Designing a minibinder against an NTF2 fold protein from Hymenobacter

The chemical problem at this site is to cover an exposed sheet on which greasy and polar side chains lie side by side. The target, an NTF2 fold domain-containing protein from Hymenobacter, presents valines among glutamines and serines, with charged groups around them and a glycine-rich loop alongside. A binder has to bury the hydrocarbon without stranding polar groups that would otherwise bond to water. Nothing here has been tested at the bench, and all structures and effects on binding come from computation.

The target sequence: MKYLPVGFLLGLLLWTSDTALAQTNSEVLRHKNQAPEHTYVPAAGYVATADVAKKIAEAVWVPIYGKKHIEEEKPFQAVLSNDGVWVVQGSLPKGHDLGGTAYIEINKLDGRILKVTHGK

The starting binder, a 71-residue minibinder: SEEAREKYRKLLEEFYKRDYNENEFNKFFDELQKAVKGDDPEMGEKMEKAKGDVRKMMPAIQKAQQRLQQQ

Co-folded model of the target and the binder:
């Protein structure tokens, strides 16, 4: 049965090879086209906790006001507003009766900096 | 009154020990404002005007702390 087995196997190999090759190529192309799917959007937003908000606040404040100045205004306090904004403020330094401290508003969802100021 | 001042000093100390959501913060602010009003009526009035706005209430707490430290 030299003709029948060879012809039948070629048909099956072409069918299975084409399907497997197409599947492999499709998986590669699909994976490449979906490489941006490493994007992560958590349900709680990118600034999920008060601790994250405080770390962002420090990272923003230090270049503006100086590391030593911001260290003196620790600990920070963060409160989440119902409209999804972290309000973060520094503490009054001991022995300082005048002025205020660093203040920032941060969008909880996307981390957008909405306001930066310092009380005098 | 001396009793009101001691209460508001304790409330300010506790404020920095934990984080708040807005509902918890509103509740804390109301309690703080009542104690402040009993010692420093002018500051208590400023705090009353800030109620309901986290962006106003946060600085108002800091001002209350400053006035307490100046006594």
């Amino acid at each position: 049965m030299k003709y029948l087995p060879v012809g039948f196997l070629l048909g099956l190999l072409l069918w299975t090879s084409d399907t497997a090759l197409a599947q492999t190529n499709s998986e590669v192309l699909r994976h490449k086209n979906q490489a941006p799917e490493h994007t992560y959007v958590p349900a709680a937003g990118y600034v999920a906790t008060a601790d994250v908000a405080k770390k962002i606040a420090e990272a923003v404040w230090v270049p503006i006001y100086g590391k030593k100045h911001i260290e003196e205004e620790k600990p920070f306090q963060a409160v989440l507003s119902n409209d999804g904004v972290w309000v973060v403020q520094g503490s009054l330094p001991k022995g300082h009766d005048l002025g205020g401290t660093a203040y920032i508003e941060i969008n909880k969802l996307d981390g957008r900096i909405l306001k930066v100021t310092h009380g005098k | 009154s001396e009793e009101a001042r001691e209460k508001y000093r304790k409330l300010l100390e506790e404020f920095y020990k934990r984080d708040y959501n807005e509902n918890e913060f509103n509740k804390f602010f109301d309690e703080l404002q009542k104690a402040v009003k009993g010692d420093d009526p002018e500051m208590g009035e400023k705090m009353e005007k800030a109620k309901g706005d986290v962006r106003k209430m946060m600085p108002a707490i800091q001002k209350a702390q400053q006035r307490l430290q100046q006594q």

In the starting model, the binder's helix 1 and the following loop meet target Gln77 and Lys54, while helix 2 reaches Val79, Ser81 and Asn82. Helix 4 runs across the sheet to the target loop containing Leu92 and Asp97. Each round makes one or more swaps in the parent sequence, meaning the best design so far, and is judged against it.

Round 1. Y20E, in the binder loop after helix 1, is predicted to weaken binding. Tyr20 only grazes the target from Gln77 to Leu80. With Glu20, a hydrogen bond forms between its main chain and that of target Leu80, and binder Met58 reaches target Gln89, but binder Phe15 loses its backbone bond to target Gln77. That loss may outweigh the gains, and Tyr20 stays.

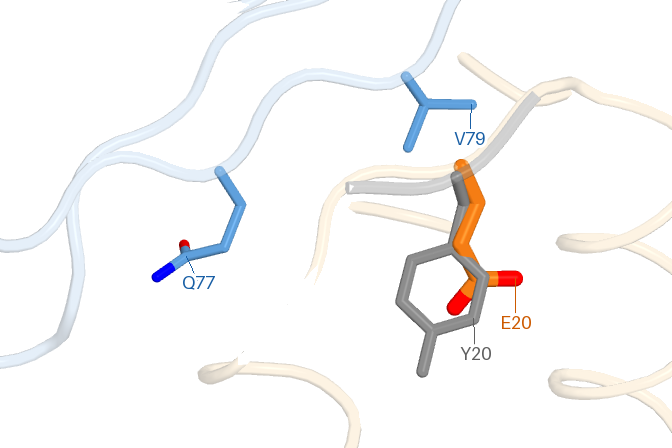
Y20E near target Gln77 and Val79, with the old side chain in gray, the new one in orange and target residues in blue. These views use one predicted model apiece and draw its polar contacts as dashes; some don't hold up in repeat predictions, and the text doesn't count them.

Round 2. Q70K, in the binder's tail, leaves predicted binding about the same. Gln70 rests against target Asp97 and hydrogen-bonds to its backbone. Lysine keeps the packing but drops the bond, and makes no salt bridge to the aspartate. The bond appears dispensable, but the swap gains nothing and is not kept.

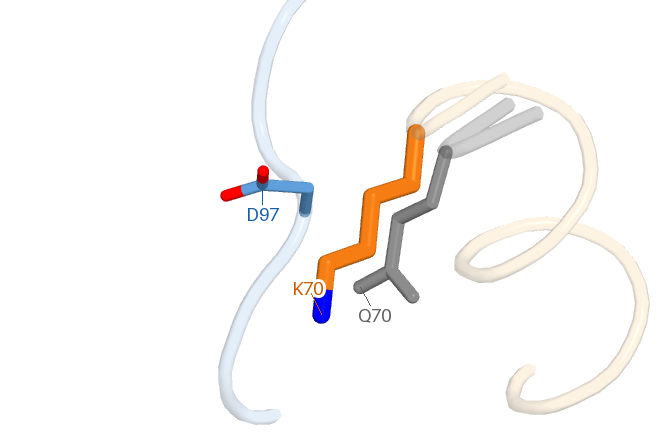
Q70K beside target Asp97.

Round 3. Q70N is predicted to weaken binding sharply. The variant cannot be placed reliably on the target, so there are no new contacts to compare with those of Gln70 at target Asp97. Asparagine is shorter than both glutamine and lysine, so reach may matter, though that is a thin explanation for so large an effect. Gln70 remains.

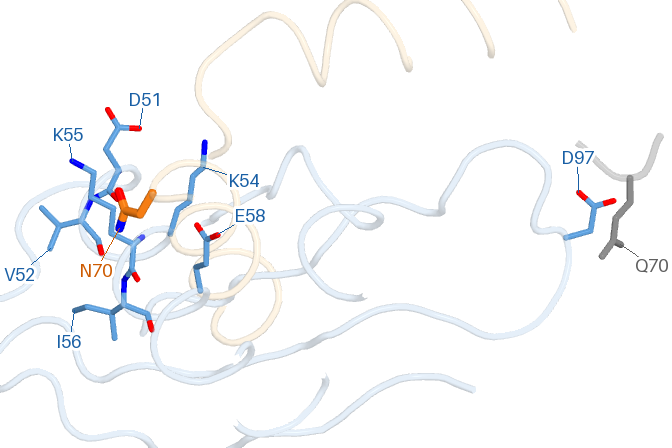
Q70N laid onto the parent's pose, with target Asp97, Lys54, Lys55 and Glu58 among the residues drawn.

Round 4. With D19N, in the loop after helix 1, predicted binding becomes much weaker. Binder Asp19 touches target Ala50 and forms a salt bridge with Lys54, despite the like charge of nearby Asp51. Asparagine has almost the same shape but no charge, and the variant finds no dependable binding arrangement. This points to the salt bridge as important, and Asp19 is retained.

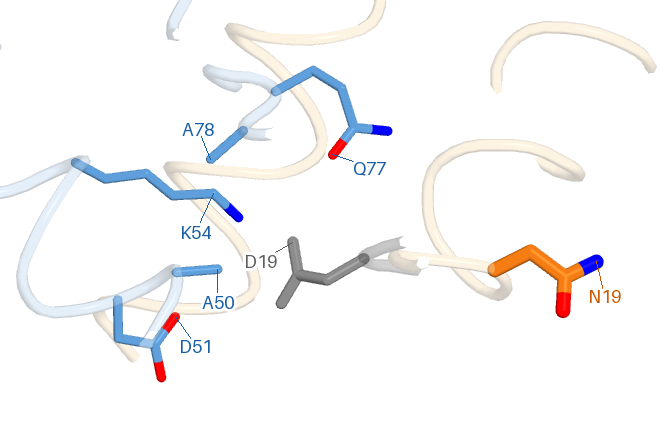
D19N laid onto the parent's pose, near target Ala50, Asp51 and Lys54.

Round 5. D19H and R55E together are predicted to weaken binding greatly. No trustworthy complex emerges. Histidine removes the loop's negative charge opposite target Lys54, while on helix 4, glutamate replaces an arginine that pairs with target Asp83 and Glu105, and would probably repel both. Either swap could be responsible, and neither is carried forward.

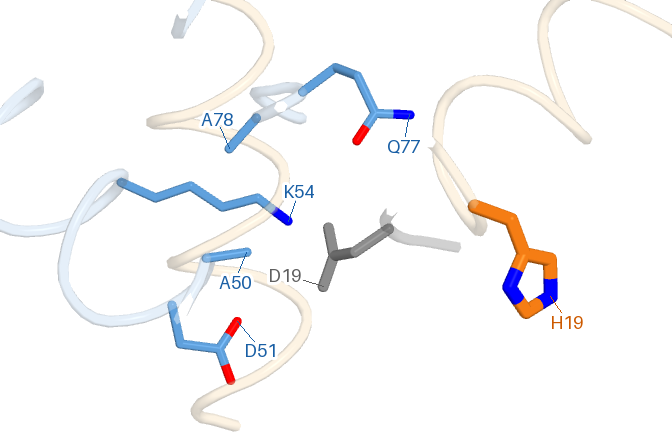
D19H laid onto the parent's pose, near target Ala50, Asp51 and Lys54.

Round 6. N21T, in the loop before helix 2, and M43L, in helix 3, are jointly predicted to strengthen binding. Asn21 just brushes target Leu80, and Thr21, Met43 and Leu43 have no lasting contact with the target. Elsewhere, binder Met58 gains packing and a backbone hydrogen bond with target Gln89, and binder Gln62 trades its bond to Gln89 for one to the Leu92 backbone. Binder Asp19 is no longer close to target Asp51, and binder Glu22 leaves Ser81. The benefit may come from a shift in how the binder sits, but cannot be assigned to either swap alone. Both enter the parent sequence.

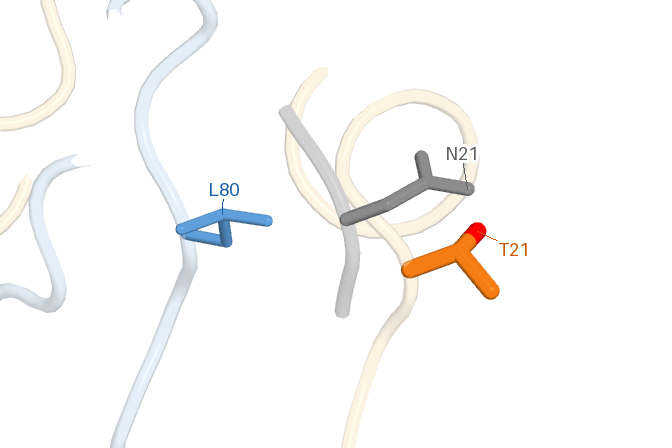
N21T near target Leu80.

Round 7. Q62V, on helix 4, is also predicted to strengthen binding. Gln62 lies against target Leu92 and hydrogen-bonds to Thr101 and to the backbone of Gly90 and Leu92. Valine gives all this up and packs against Gln89 and Thr101, while binder Gln65 takes over bonding to the Leu92 backbone. Interface hydrogen bonds have to repay the cost of shedding water, so a compact nonpolar group may be the better bargain here. Val62 joins the parent sequence.

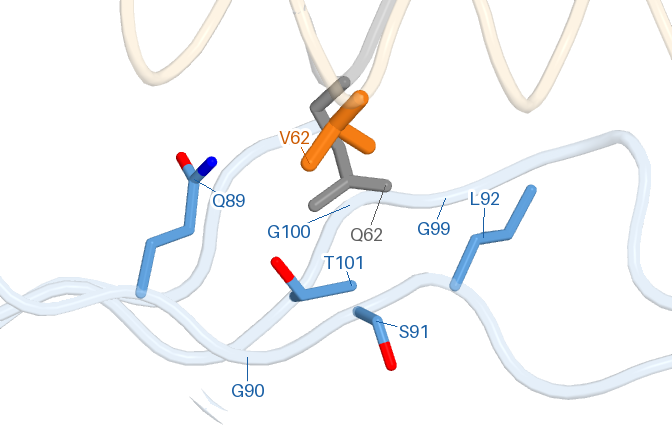
Q62V among target Gln89, Gly90, Leu92 and Thr101.

Round 8. For Q69L, at the end of helix 4, the prediction is weaker binding. Gln69 hydrogen-bonds to the backbone of target Pro93 and His96. Leucine can only lean on Leu92, and neighbouring binder Gln70 loses its packing against target Asp97. The exposed backbone of this loop seems to need a polar partner, so Gln69 stays.

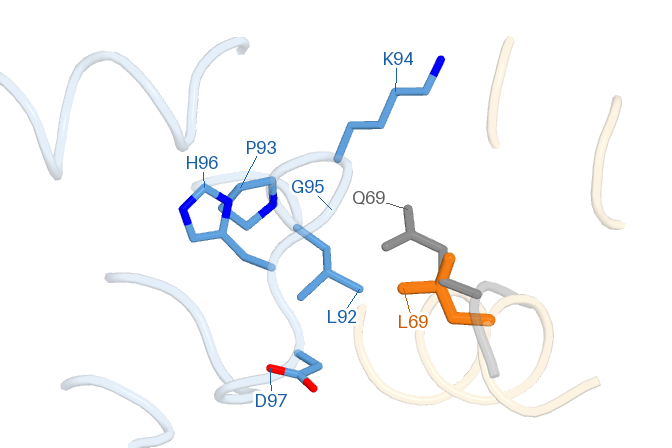
Q69L beside the target loop from Leu92 to Asp97.

Round 9. F15N, on helix 1, is predicted to weaken binding severely. Phe15 packs against target Gln77 and bonds to it through the main chain. Asn15 also hydrogen-bonds to Gln77, but the packing goes, as does the backbone bond from binder Arg18. A new contact between binder Met58 and target Val88 does not compensate. The ring probably helps position the binder's backbone around Gln77, and Phe15 is kept.

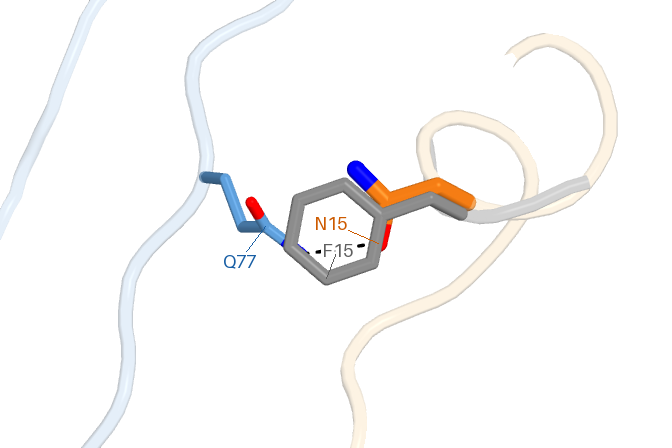
F15N next to target Gln77.

Round 10. Q69H makes no appreciable difference to predicted binding. Histidine loses the glutamine's bond to target Pro93 but preserves the one to the His96 backbone, and packs against Leu92, His96 and Asp97. Binder Tyr16, Met58 and Gln65 also pick up contacts with target Phe76, Val88 and Ser91, respectively. Set beside leucine, this supports the idea that position 69 needs a hydrogen-bonding side chain. The parent sequence is unchanged.

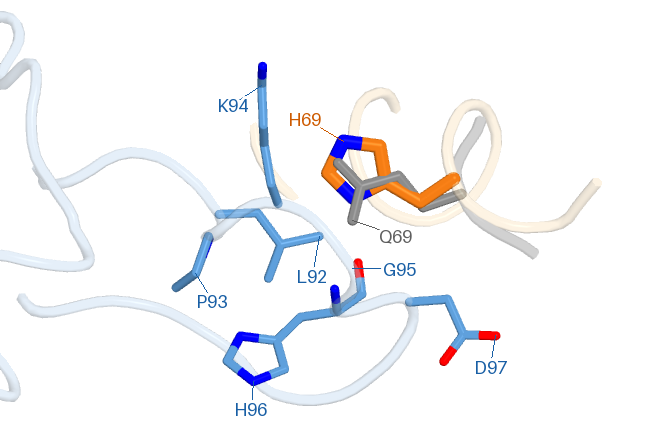
Q69H with target Leu92, Pro93, His96 and Asp97.

Round 11. Y16R, on helix 1, leaves predicted binding essentially level. Tyr16 lies against target Pro75, Gln77 and Ser91. Arginine keeps the Pro75 contact, gives up Gln77 and hydrogen-bonds to Ser91, while binder Asp19 gains a bond to the target Ala78 backbone. Polar contacts apparently offset the lost packing, and the swap is not adopted.

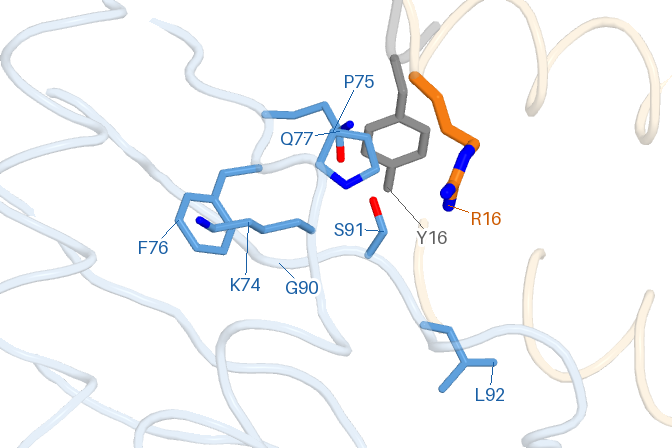
Y16R near target Pro75, Gln77 and Ser91.

Round 12. After K63Q, on helix 4, predicted binding is much as before. Lys63 hydrogen-bonds to the backbone of Lys120, the target's last residue, whereas glutamine makes no persistent contact. A bond to a chain end, which is often mobile, may be worth little. Lys63 stays in place.

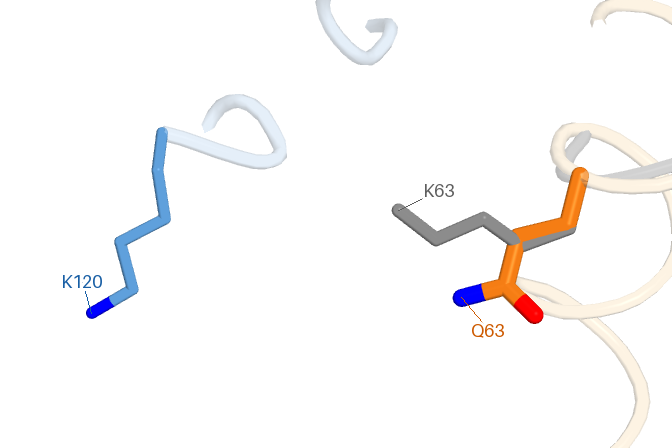
K63Q near target Lys120.

Round 13. F25Y, on helix 2, is predicted to weaken binding by a wide margin. Both rings pack against target Val79, and the only contact lost is between binder Tyr16 and target Gln77, which hardly explains the size of the effect. The added hydroxyl may crowd this nonpolar spot or be buried without a partner. The swap is discarded.

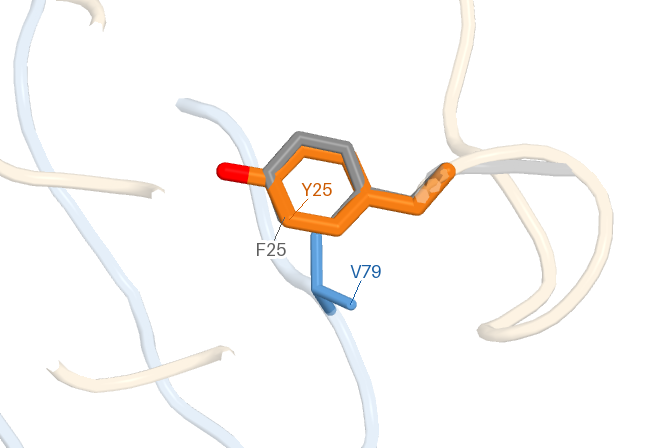
F25Y against target Val79.

Round 14. P59F, on helix 4, has little effect on predicted binding. Pro59 packs against target Tyr103, but phenylalanine loses that contact and only skims Gln89. Binder Tyr16 gains a contact with target Phe76, and binder Arg55 loses one with Val85. The larger side chain seems to find no pocket to fill, and Pro59 remains.

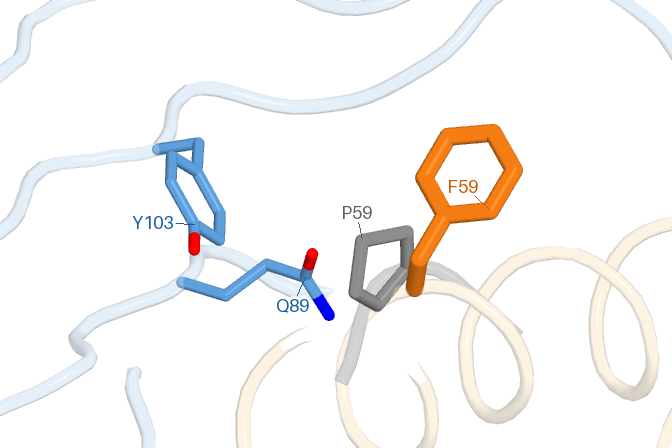
P59F near target Gln89 and Tyr103.

Round 15. Combining F15M with D19F is predicted to weaken binding drastically. The pair removes the helix 1 ring that lies on target Gln77 and the loop charge that pairs with Lys54, and the model offers no credible placement. Losing Asp19 could be enough, given round 4, so methionine at position 15 cannot be judged separately. Neither swap is kept.

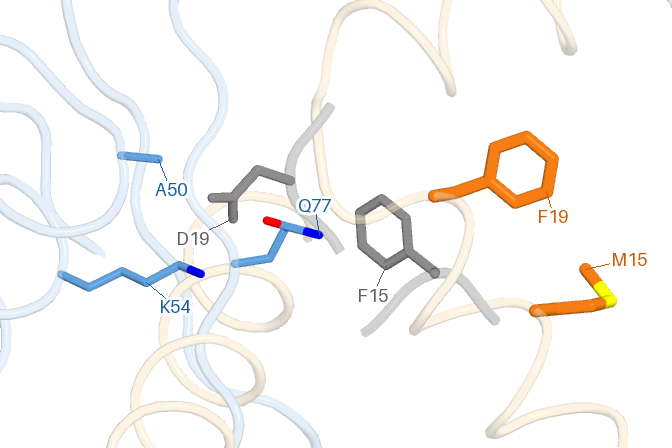
F15M and D19F laid onto the parent's pose, with target Ala50, Lys54 and Gln77.

Round 16. R55Y, on helix 4, is predicted to leave binding roughly unchanged. Arg55 forms salt bridges with target Asp83 and Glu105 and packs against Val85 and Glu105. Tyrosine instead hydrogen-bonds to Ser81 and Asp83 and spreads over those residues as well as Val85, Val87 and Glu105. Broad packing with a polar tip can apparently stand in for charge pairing here. The parent sequence keeps Arg55.

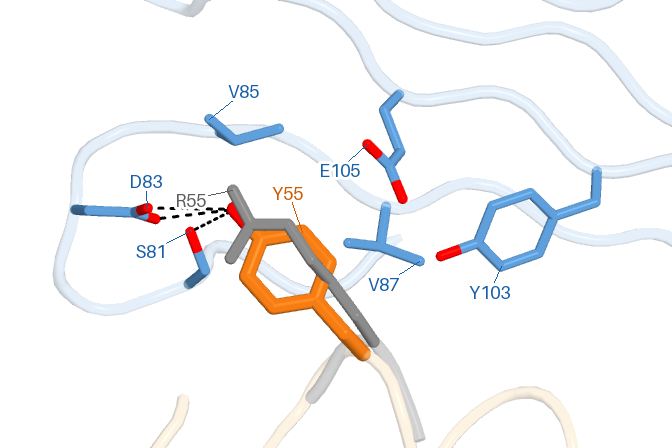
R55Y among target Ser81, Asp83, Val85, Val87 and Glu105.

Round 17. With F25L, on helix 2, the model predicts stronger binding. Leucine packs against target Val79 just as phenylalanine does. Binder Met58 loses its backbone bond to target Gln89 and binder Val62 loses touch with Thr101, so the contacts do not account for the gain. Taken with the tyrosine result, it suggests that a smaller, wholly nonpolar side chain fits best. Leu25 is carried forward.

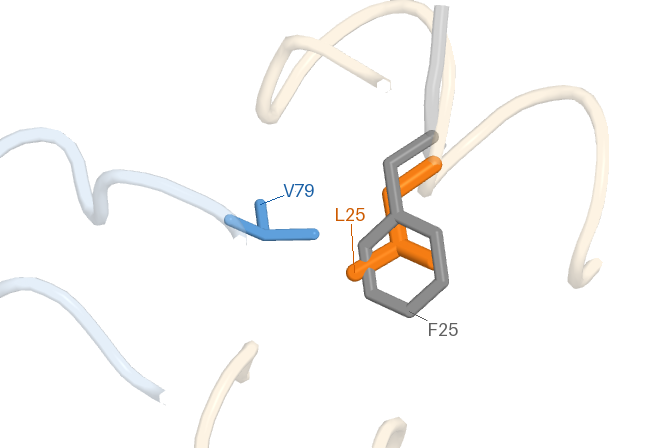
F25L against target Val79.

Round 18. T21W, in the loop before helix 2, is predicted to weaken binding heavily. Thr21 has only a glancing contact with target Val79, and the tryptophan variant settles into no convincing complex. Lost contacts cannot explain this, but the bulky ring may disturb the loop that carries binder Asp19. Thr21 stays.

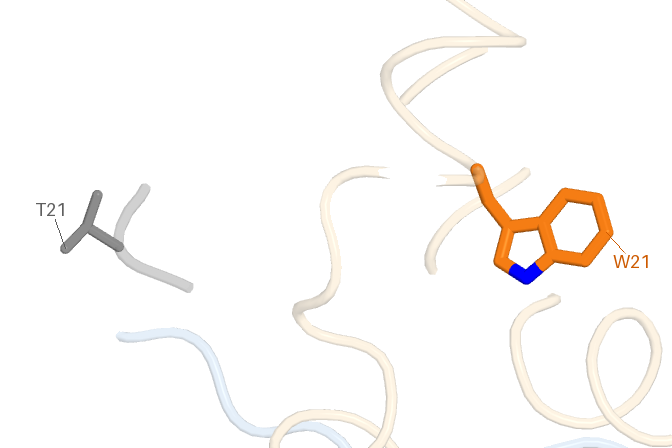
T21W laid onto the parent's pose, with no target residue close enough to be drawn.

The best design overall is the parent sequence from round 17, carrying N21T, F25L, M43L and Q62V. It is predicted to bind far more strongly than the starting design, and its interface is modelled with confidence.

The final sequence: SEEAREKYRKLLEEFYKRDYTENELNKFFDELQKAVKGDDPELGEKMEKAKGDVRKMMPAIVKAQQRLQQQ

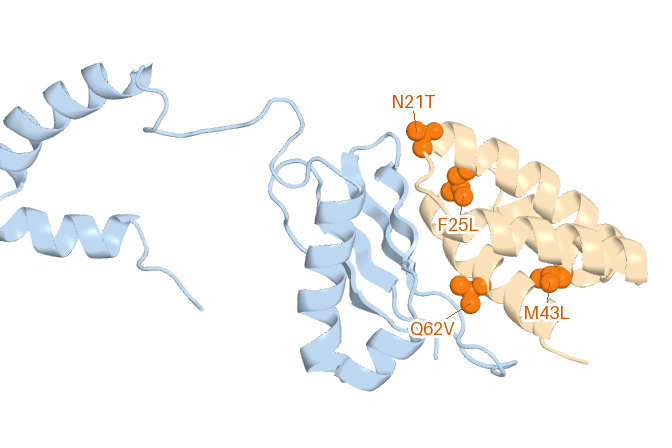
The whole final complex, with the target in pale blue, the binder in pale orange and the side chains that differ from the start as orange spheres.

The predictions favor a binder that covers the target's sheet with moderately sized nonpolar side chains. Binder Leu25, Val54 and Met58 share target Val79, the latter two also cover Val87, and Val62 sits against Gln89. Positions 54 and 58 are never varied, so their role is inferred from contacts alone. Beside this patch, the predictions favor phenylalanine at binder position 15 against target Gln77, a negative charge at 19 opposite Lys54, and a hydrogen-bonding side chain at 69 for the loop backbone around His96.

There is more freedom at binder position 55, where arginine or tyrosine serves the region around target Asp83 and Glu105, and positions 16, 59 and 63 each tolerate the alternative tried. The predictions argue against neutralizing Asp19, putting a small polar residue at 15, adding a hydroxyl to a ring at 25, placing a bulky ring at 21, making 69 purely nonpolar, or shortening 70 to asparagine.